# Side-chain swaps in a nanobody against a Methanoregula protease inhibitor

The target is a protease inhibitor I42 family protein from Methanoregula.

Target sequence: MPGIRYSLGENDSGKTIILGKGDIVEINLRWIPGLGFHWVIPVSGCGLELVNAGTFSDGGDFWNNTGHYRVRYRAVSPGTSIIDGKFILSHEGKGDLGFNLTVIVK

Starting nanobody binder, numbered sequentially along the chain: QVQLVETGGGLVQPGGSLRLSCTASGFDYRNSINTWYRQAPGKQRELVAVIMYRTGTTNYTDSVRGRFTISRDNTKNMVYLQMNSLKPEDTAVYYCNVMSSNSWGQGTQVTVSS

Structure prediction before any mutation:
Amino acid sequence: MPGIRYSLGENDSGKTIILGKGDIVEINLRWIPGLGFHWVIPVSGCGLELVNAGTFSDGGDFWNNTGHYRVRYRAVSPGTSIIDGKFILSHEGKGDLGFNLTVIVK
Amino acid sequence: QVQLVETGGGLVQPGGSLRLSCTASGFDYRNSINTWYRQAPGKQRELVAVIMYRTGTTNYTDSVRGRFTISRDNTKNMVYLQMNSLKPEDTAVYYCNVMSSNSWGQGTQVTVSS
């Protein structure tokens, strides 16, 4: 996608990044379809606008049932945002997988 | 490289029980999510059960909830699927895996028939 300044995965968790106005950060996280597990990604602070979010499959046959949850944010104003995602069962709020990112918009 | 070996399948009458075992190697099980899938002839593979390593949180597809239990033995790096009250529709090849792995074992056949 044009305009993406950073395309990040789970190995980038814990980082701090700097965006300029109009820059997009894309975050790609592991996902398992079914069974009620999903990513919950609270964003605190200001400066980011959600562009899109959704799931996609890495493979075309049912033996490669690995997928990703992809979310994109656009920097729209100066400020600091904290992204603190967890892969959880929706009713319990607990999870073994996490992703956090600090985003500074200048 | 993830390597997976499933054992414990067999022929059992309806209402019976089986315990499947999964030996897994070649991965760091910390932060892993262990899974059991099954595939019946002519059907798509379906996710049956998951267990999250750190919290021990489990979930199951609705058709097996209350009958199947996934568990782990971290000292042996083994994952189990206890299957109780088996039904003919549970007949399938069962596979274990870990989240995001594209490696598969040969699976273990479970046949529930009178």
């Amino acid at each position: 996608m044009p305009g993406i300044r950073y395309s990040l995965g789970e190995n980038d968790s814990g980082k701090t990044i700097i965006l300029g106005k109009g820059d997009i950060v894309e975050i790609n996280l592991r996902w398992i379809p079914g069974l009620g597990f999903h990513w919950v990604i609270p964003v605190s602070g200001c400066g980011l606008e959600l562009v899109n979010a959704g799931t996609f499959s890495d493979g075309g046959d049912f033996w490669n049932n690995t997928g990703h949850y992809r979310v994109r944010y656009r920097a729209v104003s100066p400020g600091t945002s904290i992204i603190d995602g967890k892969f959880i069962l929706s009713h319990e709020g607990k999870g073994d997988l996490g992703f956090n990112l600090t985003v500074i918009v200048k | 490289q993830v390597q997976l070996v499933e054992t414990g399948g067999g022929l059992v009458q309806p209402g019976g029980s089986l315990r499947l075992s999964c030996t897994a190697s070649g991965f760091d099980y910390r932060n892993s999510i262990n899974t059991w899938y099954r595939q019946a002839p002519g059907k798509q593979r379906e996710l049956v059960a998951v267990i999250m390593y750190r919290t021990g949180t489990t979930n199951y597809t609705d058709s097996v909830r209350g009958r199947f239990t996934i568990s782990r033995d971290n000292t042996k790096n083994m994952v189990y699927l206890q299957m109780n009250s088996l039904k003919p529709e549970d007949t399938a090849v069962y596979y274990c895996n870990v989240m995001s792995s594209n490696s598969w074992g040969q699976g273990t056949q479970v046949t529930v028939s009178s």

All structures and outcomes here are computed predictions, and none rests on a measurement.

## CDR3 and the CDR2 contacts with target Asp96

The first mutant, Asn97Ile, replaces a binder CDR3 asparagine that has no consistent contact with the target. It should bind less avidly than the starting sequence, which remains the working design. The mutant cannot be placed reliably on the target, so no contacts explain the loss, although a branched, nonpolar side chain may suit this site poorly.

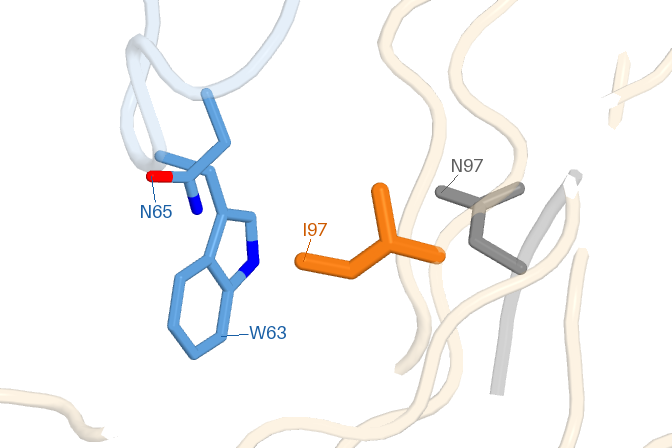
The Asn97Ile site, with the old side chain in gray, the new one in orange and target Trp63 and Asn65 in blue. Here and below, any dashes link polar atoms that lie close in one sampled model; the text follows the consensus of the predictions, so the two can differ.

Ile33Gln + Met52Ile + Tyr53Phe + Arg54Ser alters CDR1 and CDR2. Binder Ile33 rests on target Phe87 and Leu97, Met52 lies against target Phe37, Gly95 and Asp96, and the backbones of Tyr53 and Arg54 hydrogen-bond to that aspartate. With these swaps, engagement with the target will likely be impaired. No dependable binding geometry emerges. A polar glutamine facing hydrophobic residues is one possible cause, but the four effects cannot be separated.

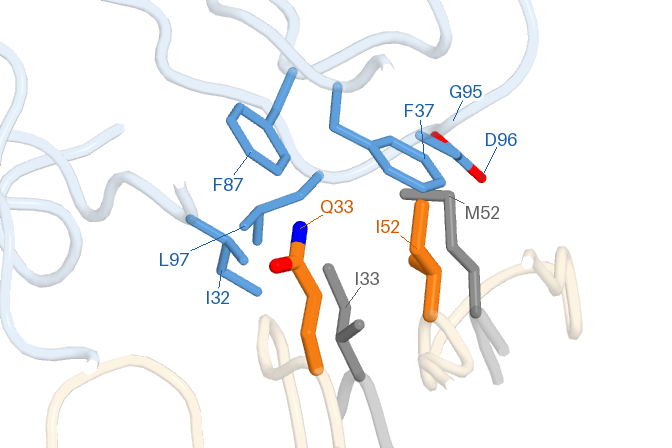
Met52Ile and Ile33Gln, with target Phe37, Phe87, Asp96 and Leu97.

Thr57Ser removes a methyl group from a CDR2 threonine that touches target Phe37. The resulting binder is predicted to be about as tight as the working design, and the swap is not kept. Ser57 has no lasting contact, while binder Leu47 gains one with target Ile32. The threonine contact may be worth little, or the new packing may offset its loss.

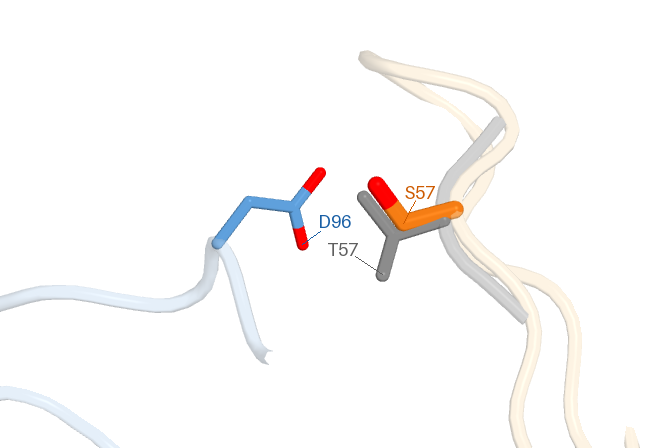
Thr57Ser, with the earlier binder overlaid on the new pose and target Asp96 drawn.

In Arg54Lys + Asn102Gly, the original CDR2 arginine packs against target Asp96 and bonds to it through the backbone, and the CDR3 asparagine touches target Thr66. The pair likely makes binding neither tighter nor looser, and the working design stands. Lys54 keeps both interactions, as suits another long, positive side chain beside an aspartate. Gly102 loses its contact, and binder Met99 and Ser100 release target Leu97 and Arg30, respectively, apparently at little net cost.

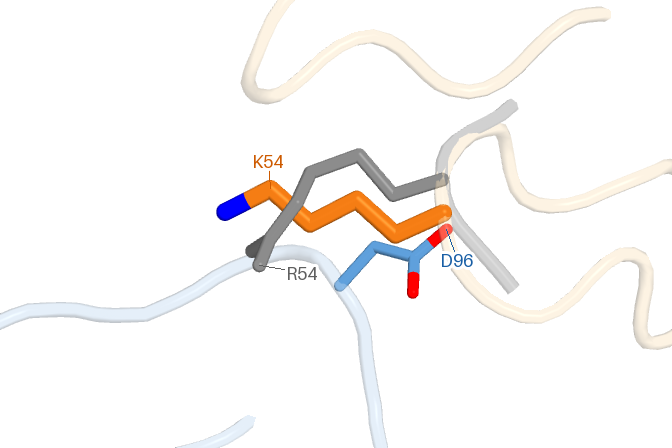
Arg54Lys beside target Asp96.

## CDR3 along the target's Asn65 loop

Ser100Gly removes the side chain of a CDR3 serine that rests against target Arg30. With this swap, binding is expected to improve, and the mutant becomes the working design. Gly100 forms a main-chain hydrogen bond with the backbone of target Asn65, and binder Leu47 reaches target Ile32. Binder Met52 loses target Gly95, and Met99 loses target Trp31 and Leu97. Glycine's small size and backbone freedom may let CDR3 settle closer to the target loop.

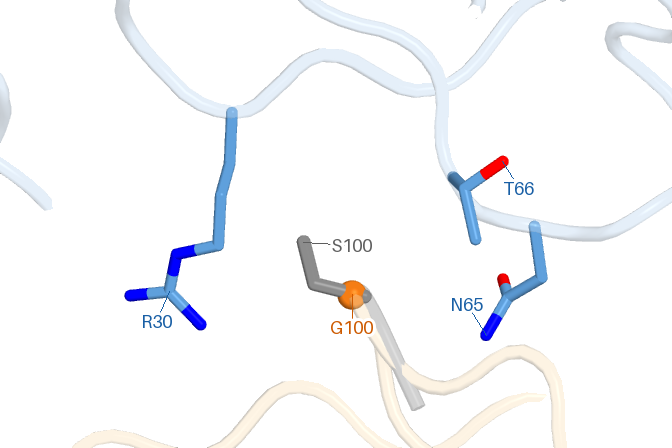
Ser100Gly, with target Arg30, Asn65 and Thr66.

Asn97Ile is tested in this new background, where binder Asn97 lies against target Asn65. The swap is predicted to reduce affinity. Ile97 meets target Trp63 instead. Despite some gains elsewhere, binder Gln44 leaves that tryptophan, and binder Val98 and Ser101 lose their backbone bonds to target Asn65. Isoleucine may fit less well than asparagine beside this polar part of the loop.

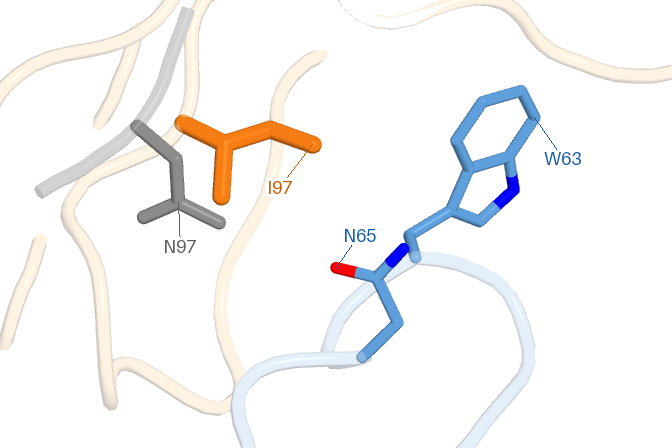
Asn97Ile, with target Trp63 and Asn65.

Val98Thr changes a CDR3 residue whose backbone hydrogen-bonds to target Asn65. This mutant should bind less avidly than the working design. Thr98 retains the bond, and binder Thr55 gains one to target Asp96, so the contacts do not account for the decline. Threonine resembles valine in shape but carries a hydroxyl, which suggests that nonpolar character matters here.

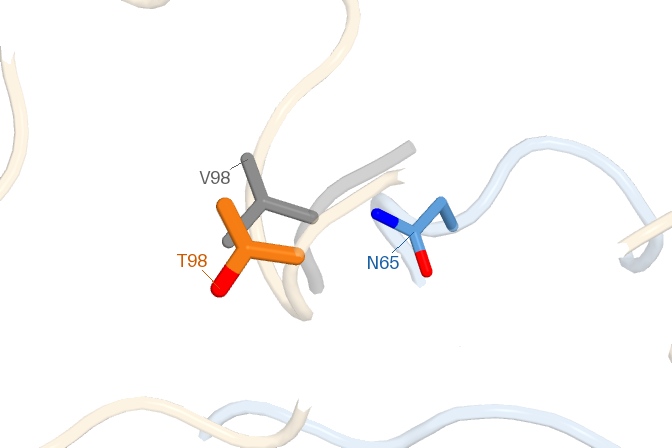
Val98Thr beside target Asn65.

## The CDR loops around target Ile32, Phe37 and Leu89

Arg54Val + Asn59Tyr + Val98Lys + Asn102Tyr spans two binder loops. In CDR2, Arg54 forms a salt bridge and hydrogen bonds with target Asp96, while Asn59 bonds to the backbone of target Leu35 and touches target Phe37 and Leu89. In CDR3, Val98 and Asn102 contact target Asn65 and Thr66, respectively. If the binder takes on these swaps, engagement will likely be severely impaired. The modelled complex is too uncertain to interpret. Lost polar interactions and added bulk could both contribute, but this mutant singles out no swap.

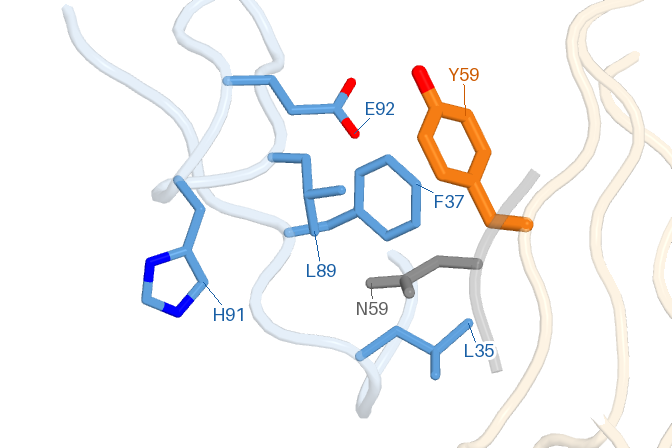
Asn59Tyr, with target Leu35, Phe37, Leu89, His91 and Glu92.

Thr35Leu + Gly56Arg + Thr57Val + Asn102Gln involves all three CDRs. Binder Thr35 only grazes target Ile32 and Asn65, Gly56 has no regular partner, Thr57 brushes target Glu92 and Lys94, and Asn102 rests on target Thr66. The result is a tighter predicted binder, and all four swaps enter the working design.

Binder Leu35 now packs against target Ile32, and Val57 against target Phe37 and Leu89. Arg56 stays unengaged, Gln102 keeps the contact with target Thr66, and binder Gly100 loses its bond to target Asn65. Replacing two threonines with nonpolar residues plausibly matches this hydrophobic surface better, though no swap is isolated.

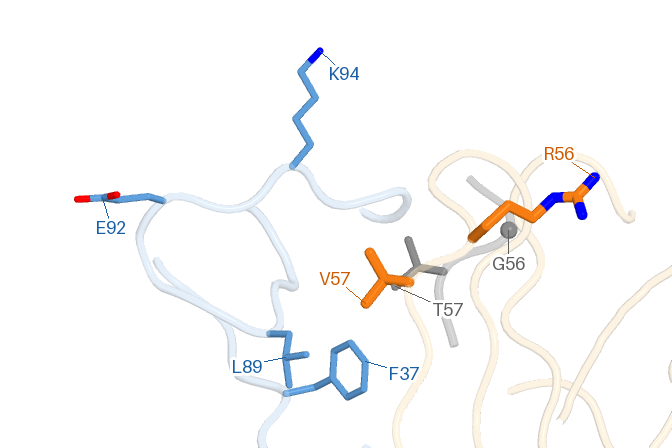
Thr57Val and Gly56Arg, with target Phe37, Leu89, Glu92 and Lys94.

Asn59Tyr, now alone, replaces the CDR2 asparagine that touches target Leu35 and hydrogen-bonds to its backbone. It likely makes the binder much looser than the working design. No credible pose is found, perhaps because a bulky ring cannot reproduce the amide's close approach to the target main chain. This swap could also have sufficed to weaken the earlier mutant that contained it.

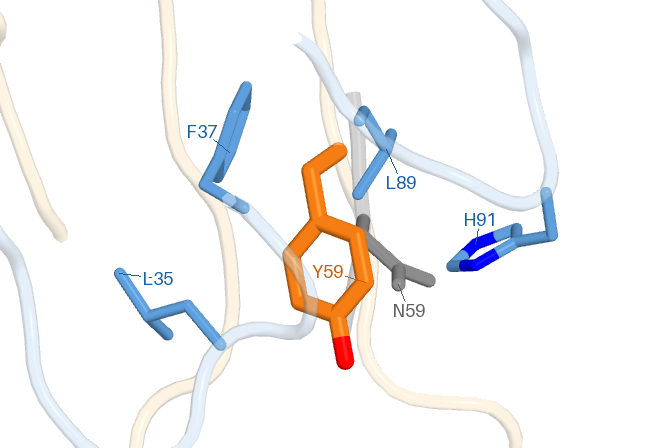
Asn59Tyr, with target Leu35, Phe37, Leu89 and His91.

Leu35Met + Val98Ala changes the binder's CDR1 leucine on target Ile32 and its CDR3 valine, whose backbone bonds to target Asn65. With this pair, binding is expected to weaken sharply. Met35 lies against target Asn65 instead, while Ala98 keeps the backbone bond. Binder framework residues Gln44, Leu47 and Trp104 lose their packing with target Trp63, Ile32 and Asn64, respectively. Either swap might shift how this face of the nanobody sits.

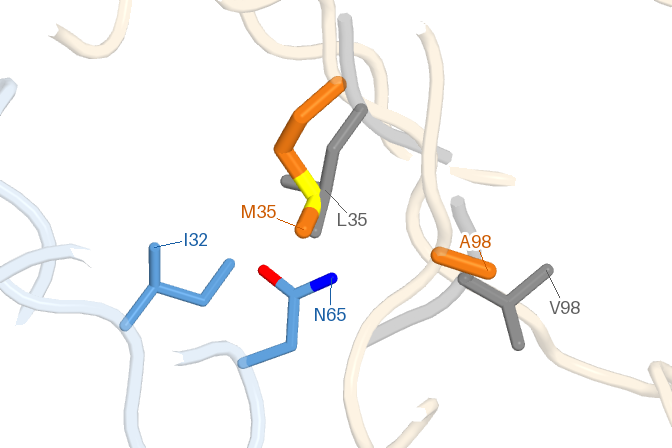
Binder swaps Leu35Met and Val98Ala, with target Ile32 and Asn65.

Ile33Val shortens the CDR1 side chain that touches target Phe87 and Leu97. It is predicted to be roughly affinity-neutral and is not carried forward. Val33 reaches only target Leu97, suggesting that a smaller hydrophobic residue suffices here.

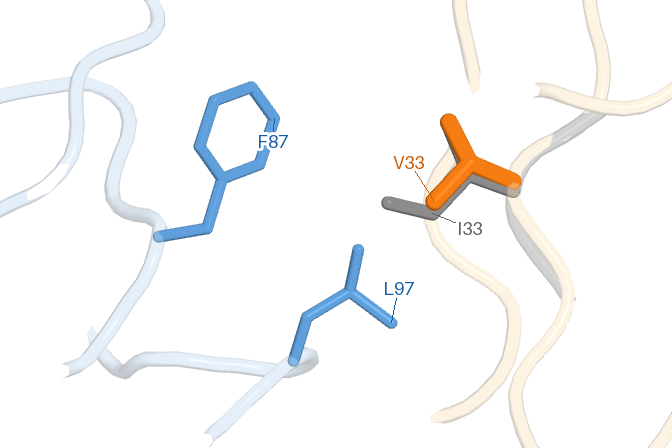
Ile33Val, with target Phe87 and Leu97.

The next mutant is Arg54Phe + Thr55Pro + Val57Lys + Ser101Thr. Binder Arg54 and Thr55 hydrogen-bond to target Asp96, Val57 sits on target Phe37 and Leu89, and the Ser101 backbone bonds to target Asn65. This binder should bind far less avidly than the working design. Its position on the target is unresolved. Proline lacks both threonine's hydroxyl and a backbone NH, and lysine brings charge to a nonpolar patch, so several causes are plausible.

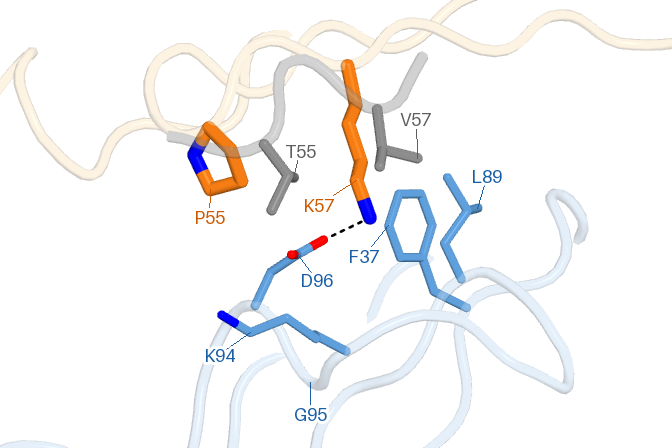
Val57Lys and Thr55Pro, with target Phe37, Leu89, Lys94, Gly95 and Asp96.

Ser32Phe + Leu35Val + Tyr53Phe + Val57Ile alters CDR1 and CDR2. Binder Ser32 has no stable contact, Leu35 touches target Ile32, the Tyr53 backbone bonds to target Asp96, and Val57 meets target Phe37 and Leu89. Engagement will likely be preserved, and the working design is unchanged. Phe32 finds no partner, and Val35 only skims target Asn65. Phe53 keeps its bond and adds packing against target Asp96, while Ile57 touches target Leu89 and Lys94. The swaps may each be tolerated, or their gains and losses may cancel.

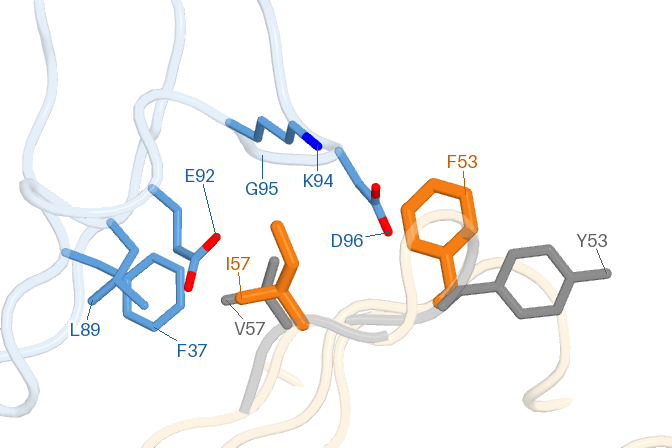
Val57Ile and Tyr53Phe, with target Phe37, Leu89, Lys94 and Asp96.

## The Met99 region of CDR3 and the flanks of CDR2

Met99Phe replaces a CDR3 methionine that nestles among target Arg30, Trp31, Ile32, Phe87 and Leu97, with a backbone bond to that arginine. The resulting binder is predicted to be much looser than the working design. Phe99 keeps the same partners, so its own contacts do not explain the drop. However, binder Leu47 loses target Ile32, and Val57 loses target Phe37. A rigid ring may fit this site less well than flexible, unbranched methionine and disturb packing farther away.

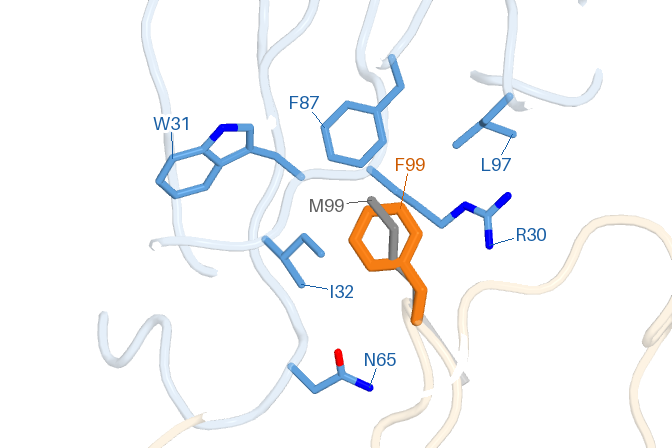
Met99Phe, with target Arg30, Trp31, Ile32, Phe87 and Leu97.

Asn97Leu + Gly100Tyr changes two CDR3 residues in marginal contact with target Asn65, the glycine also brushing target Arg30. The pair likely makes the binder far looser. Binder Leu97 packs against target Trp63, and Tyr100 against target Glu10 and Arg30. Meanwhile, binder Tyr37 loses its hydrogen bond and packing with target Asn65, and Gln44 leaves target Trp63. One or both new side chains may gain contacts at the framework's expense.

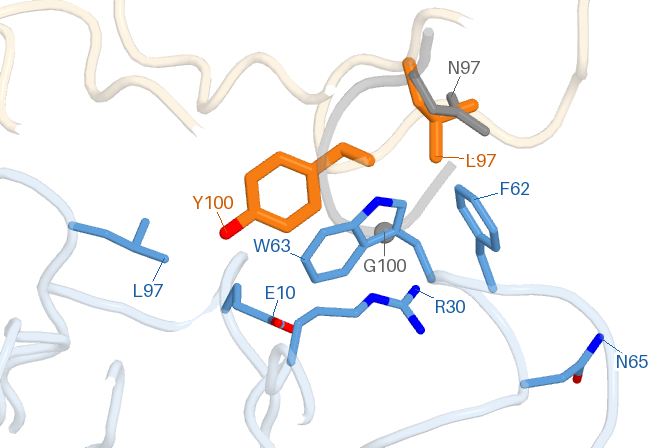
Gly100Tyr and Asn97Leu, with target Glu10, Arg30, Trp63 and Asn65.

Tyr53Trp + Thr58Ile lies in CDR2, where the Tyr53 backbone bonds to target Asp96 and Thr58 lightly touches target Leu89. With these swaps, binding is expected to improve, and both join the working design. The new residues make the same contacts as the old, but binder Thr55 gains packing with target Gly95, and Asn59 with target Phe37. The benefit may be an indirect adjustment of the loop, and it cannot be assigned to either swap.

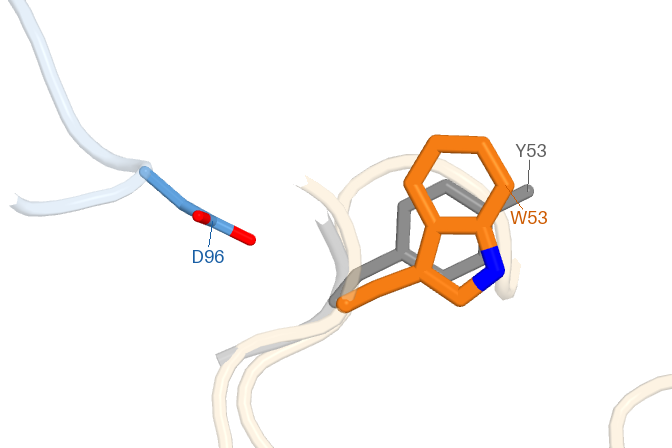
Tyr53Trp beside target Asp96.

Ile33Thr + Ile58Ser + Met99Leu + Gly100Thr spans the three CDRs. Binder Ile33 rests on target Asp96 and Leu97, and Met99 occupies its site around target Trp31, Ile32 and Phe87. Binder Ile58 grazes target Leu89, and Gly100 grazes target Arg30 and Asn65. The set is predicted to reduce affinity greatly. It yields no trustworthy pose, so the cause is uncertain, but branching at binder positions 99 and 100 could crowd CDR3 as the other swaps remove nonpolar surface.

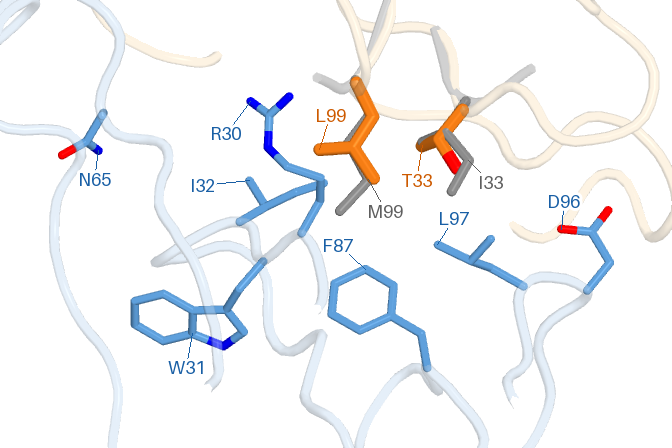
Met99Leu and Ile33Thr, with target Arg30, Trp31, Ile32, Phe87, Asp96 and Leu97.

Asn97Ile recurs in a background where binder Asn97 makes only slight contact with target Asn65. The mutant should bind less avidly than the working design and is not kept. Ile97 makes the same slight contact, which leaves the loss unexplained. Agreement across three backgrounds nevertheless suggests that asparagine supports the base of CDR3 better than isoleucine does.

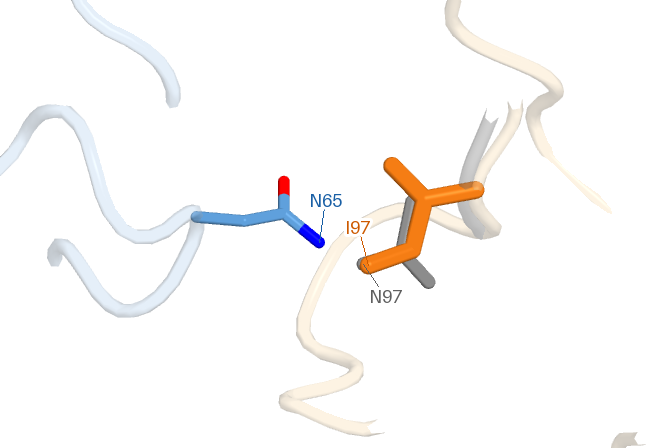
Asn97Ile beside target Asn65.

## The interface as a whole

The best design carries Thr35Leu + Tyr53Trp + Gly56Arg + Thr57Val + Thr58Ile + Ser100Gly + Asn102Gln. It is predicted to bind far better than the starting nanobody, with moderate confidence in the modelled interface.

Final sequence: QVQLVETGGGLVQPGGSLRLSCTASGFDYRNSINLWYRQAPGKQRELVAVIMWRTRVINYTDSVRGRFTISRDNTKNMVYLQMNSLKPEDTAVYYCNVMGSQSWGQGTQVTVSS

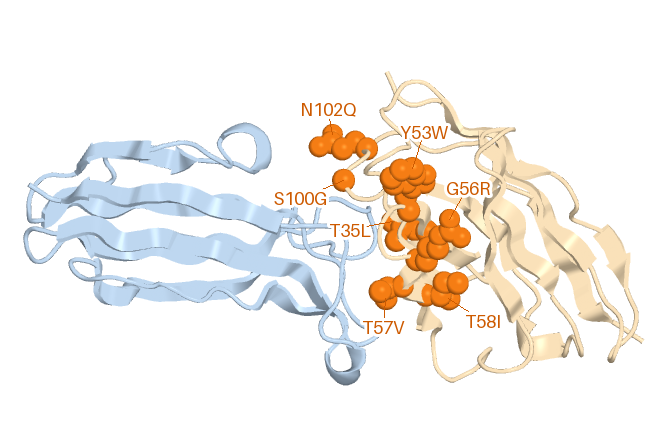
The final complex, with the target in pale blue, the binder in pale orange and side chains that differ from the start as orange spheres.

The predictions favor a binder that combines hydrophobic packing with hydrogen bonds to two target loops. Binder Ile33, Leu47, Val50, Met52, Val57 and Met99 cover the surface formed by target Ile32, Leu35, Phe37, Phe87, Leu89 and Leu97. Methionine is preferred at binder position 99, isoleucine or valine serves at 33, and a modest aliphatic residue appears suitable at 57. Position 59 favors asparagine, which bonds to the backbone of target Leu35.

Binder residues 53 to 55 hold target Asp96 largely through their backbones, with aromatic residues accepted at 53, arginine or lysine at 54, and threonine adding a side-chain bond at 55. Binder Tyr37 and the backbones of Val98 and Ser101 hold target Asn65, while binder Gln44, Gln102 and Trp104 engage target Trp63, Asp58 and Asn64, respectively. Along this stretch, the favored binder residues are asparagine at 97, valine at 98 and glycine at 100.

In the binder, the predictions argue most directly against tyrosine at 59 and phenylalanine at 99, followed by isoleucine at 97 and threonine at 98. Proline at 55, lysine at 57 and larger residues at 100 also look best avoided, although that evidence comes only from combined swaps.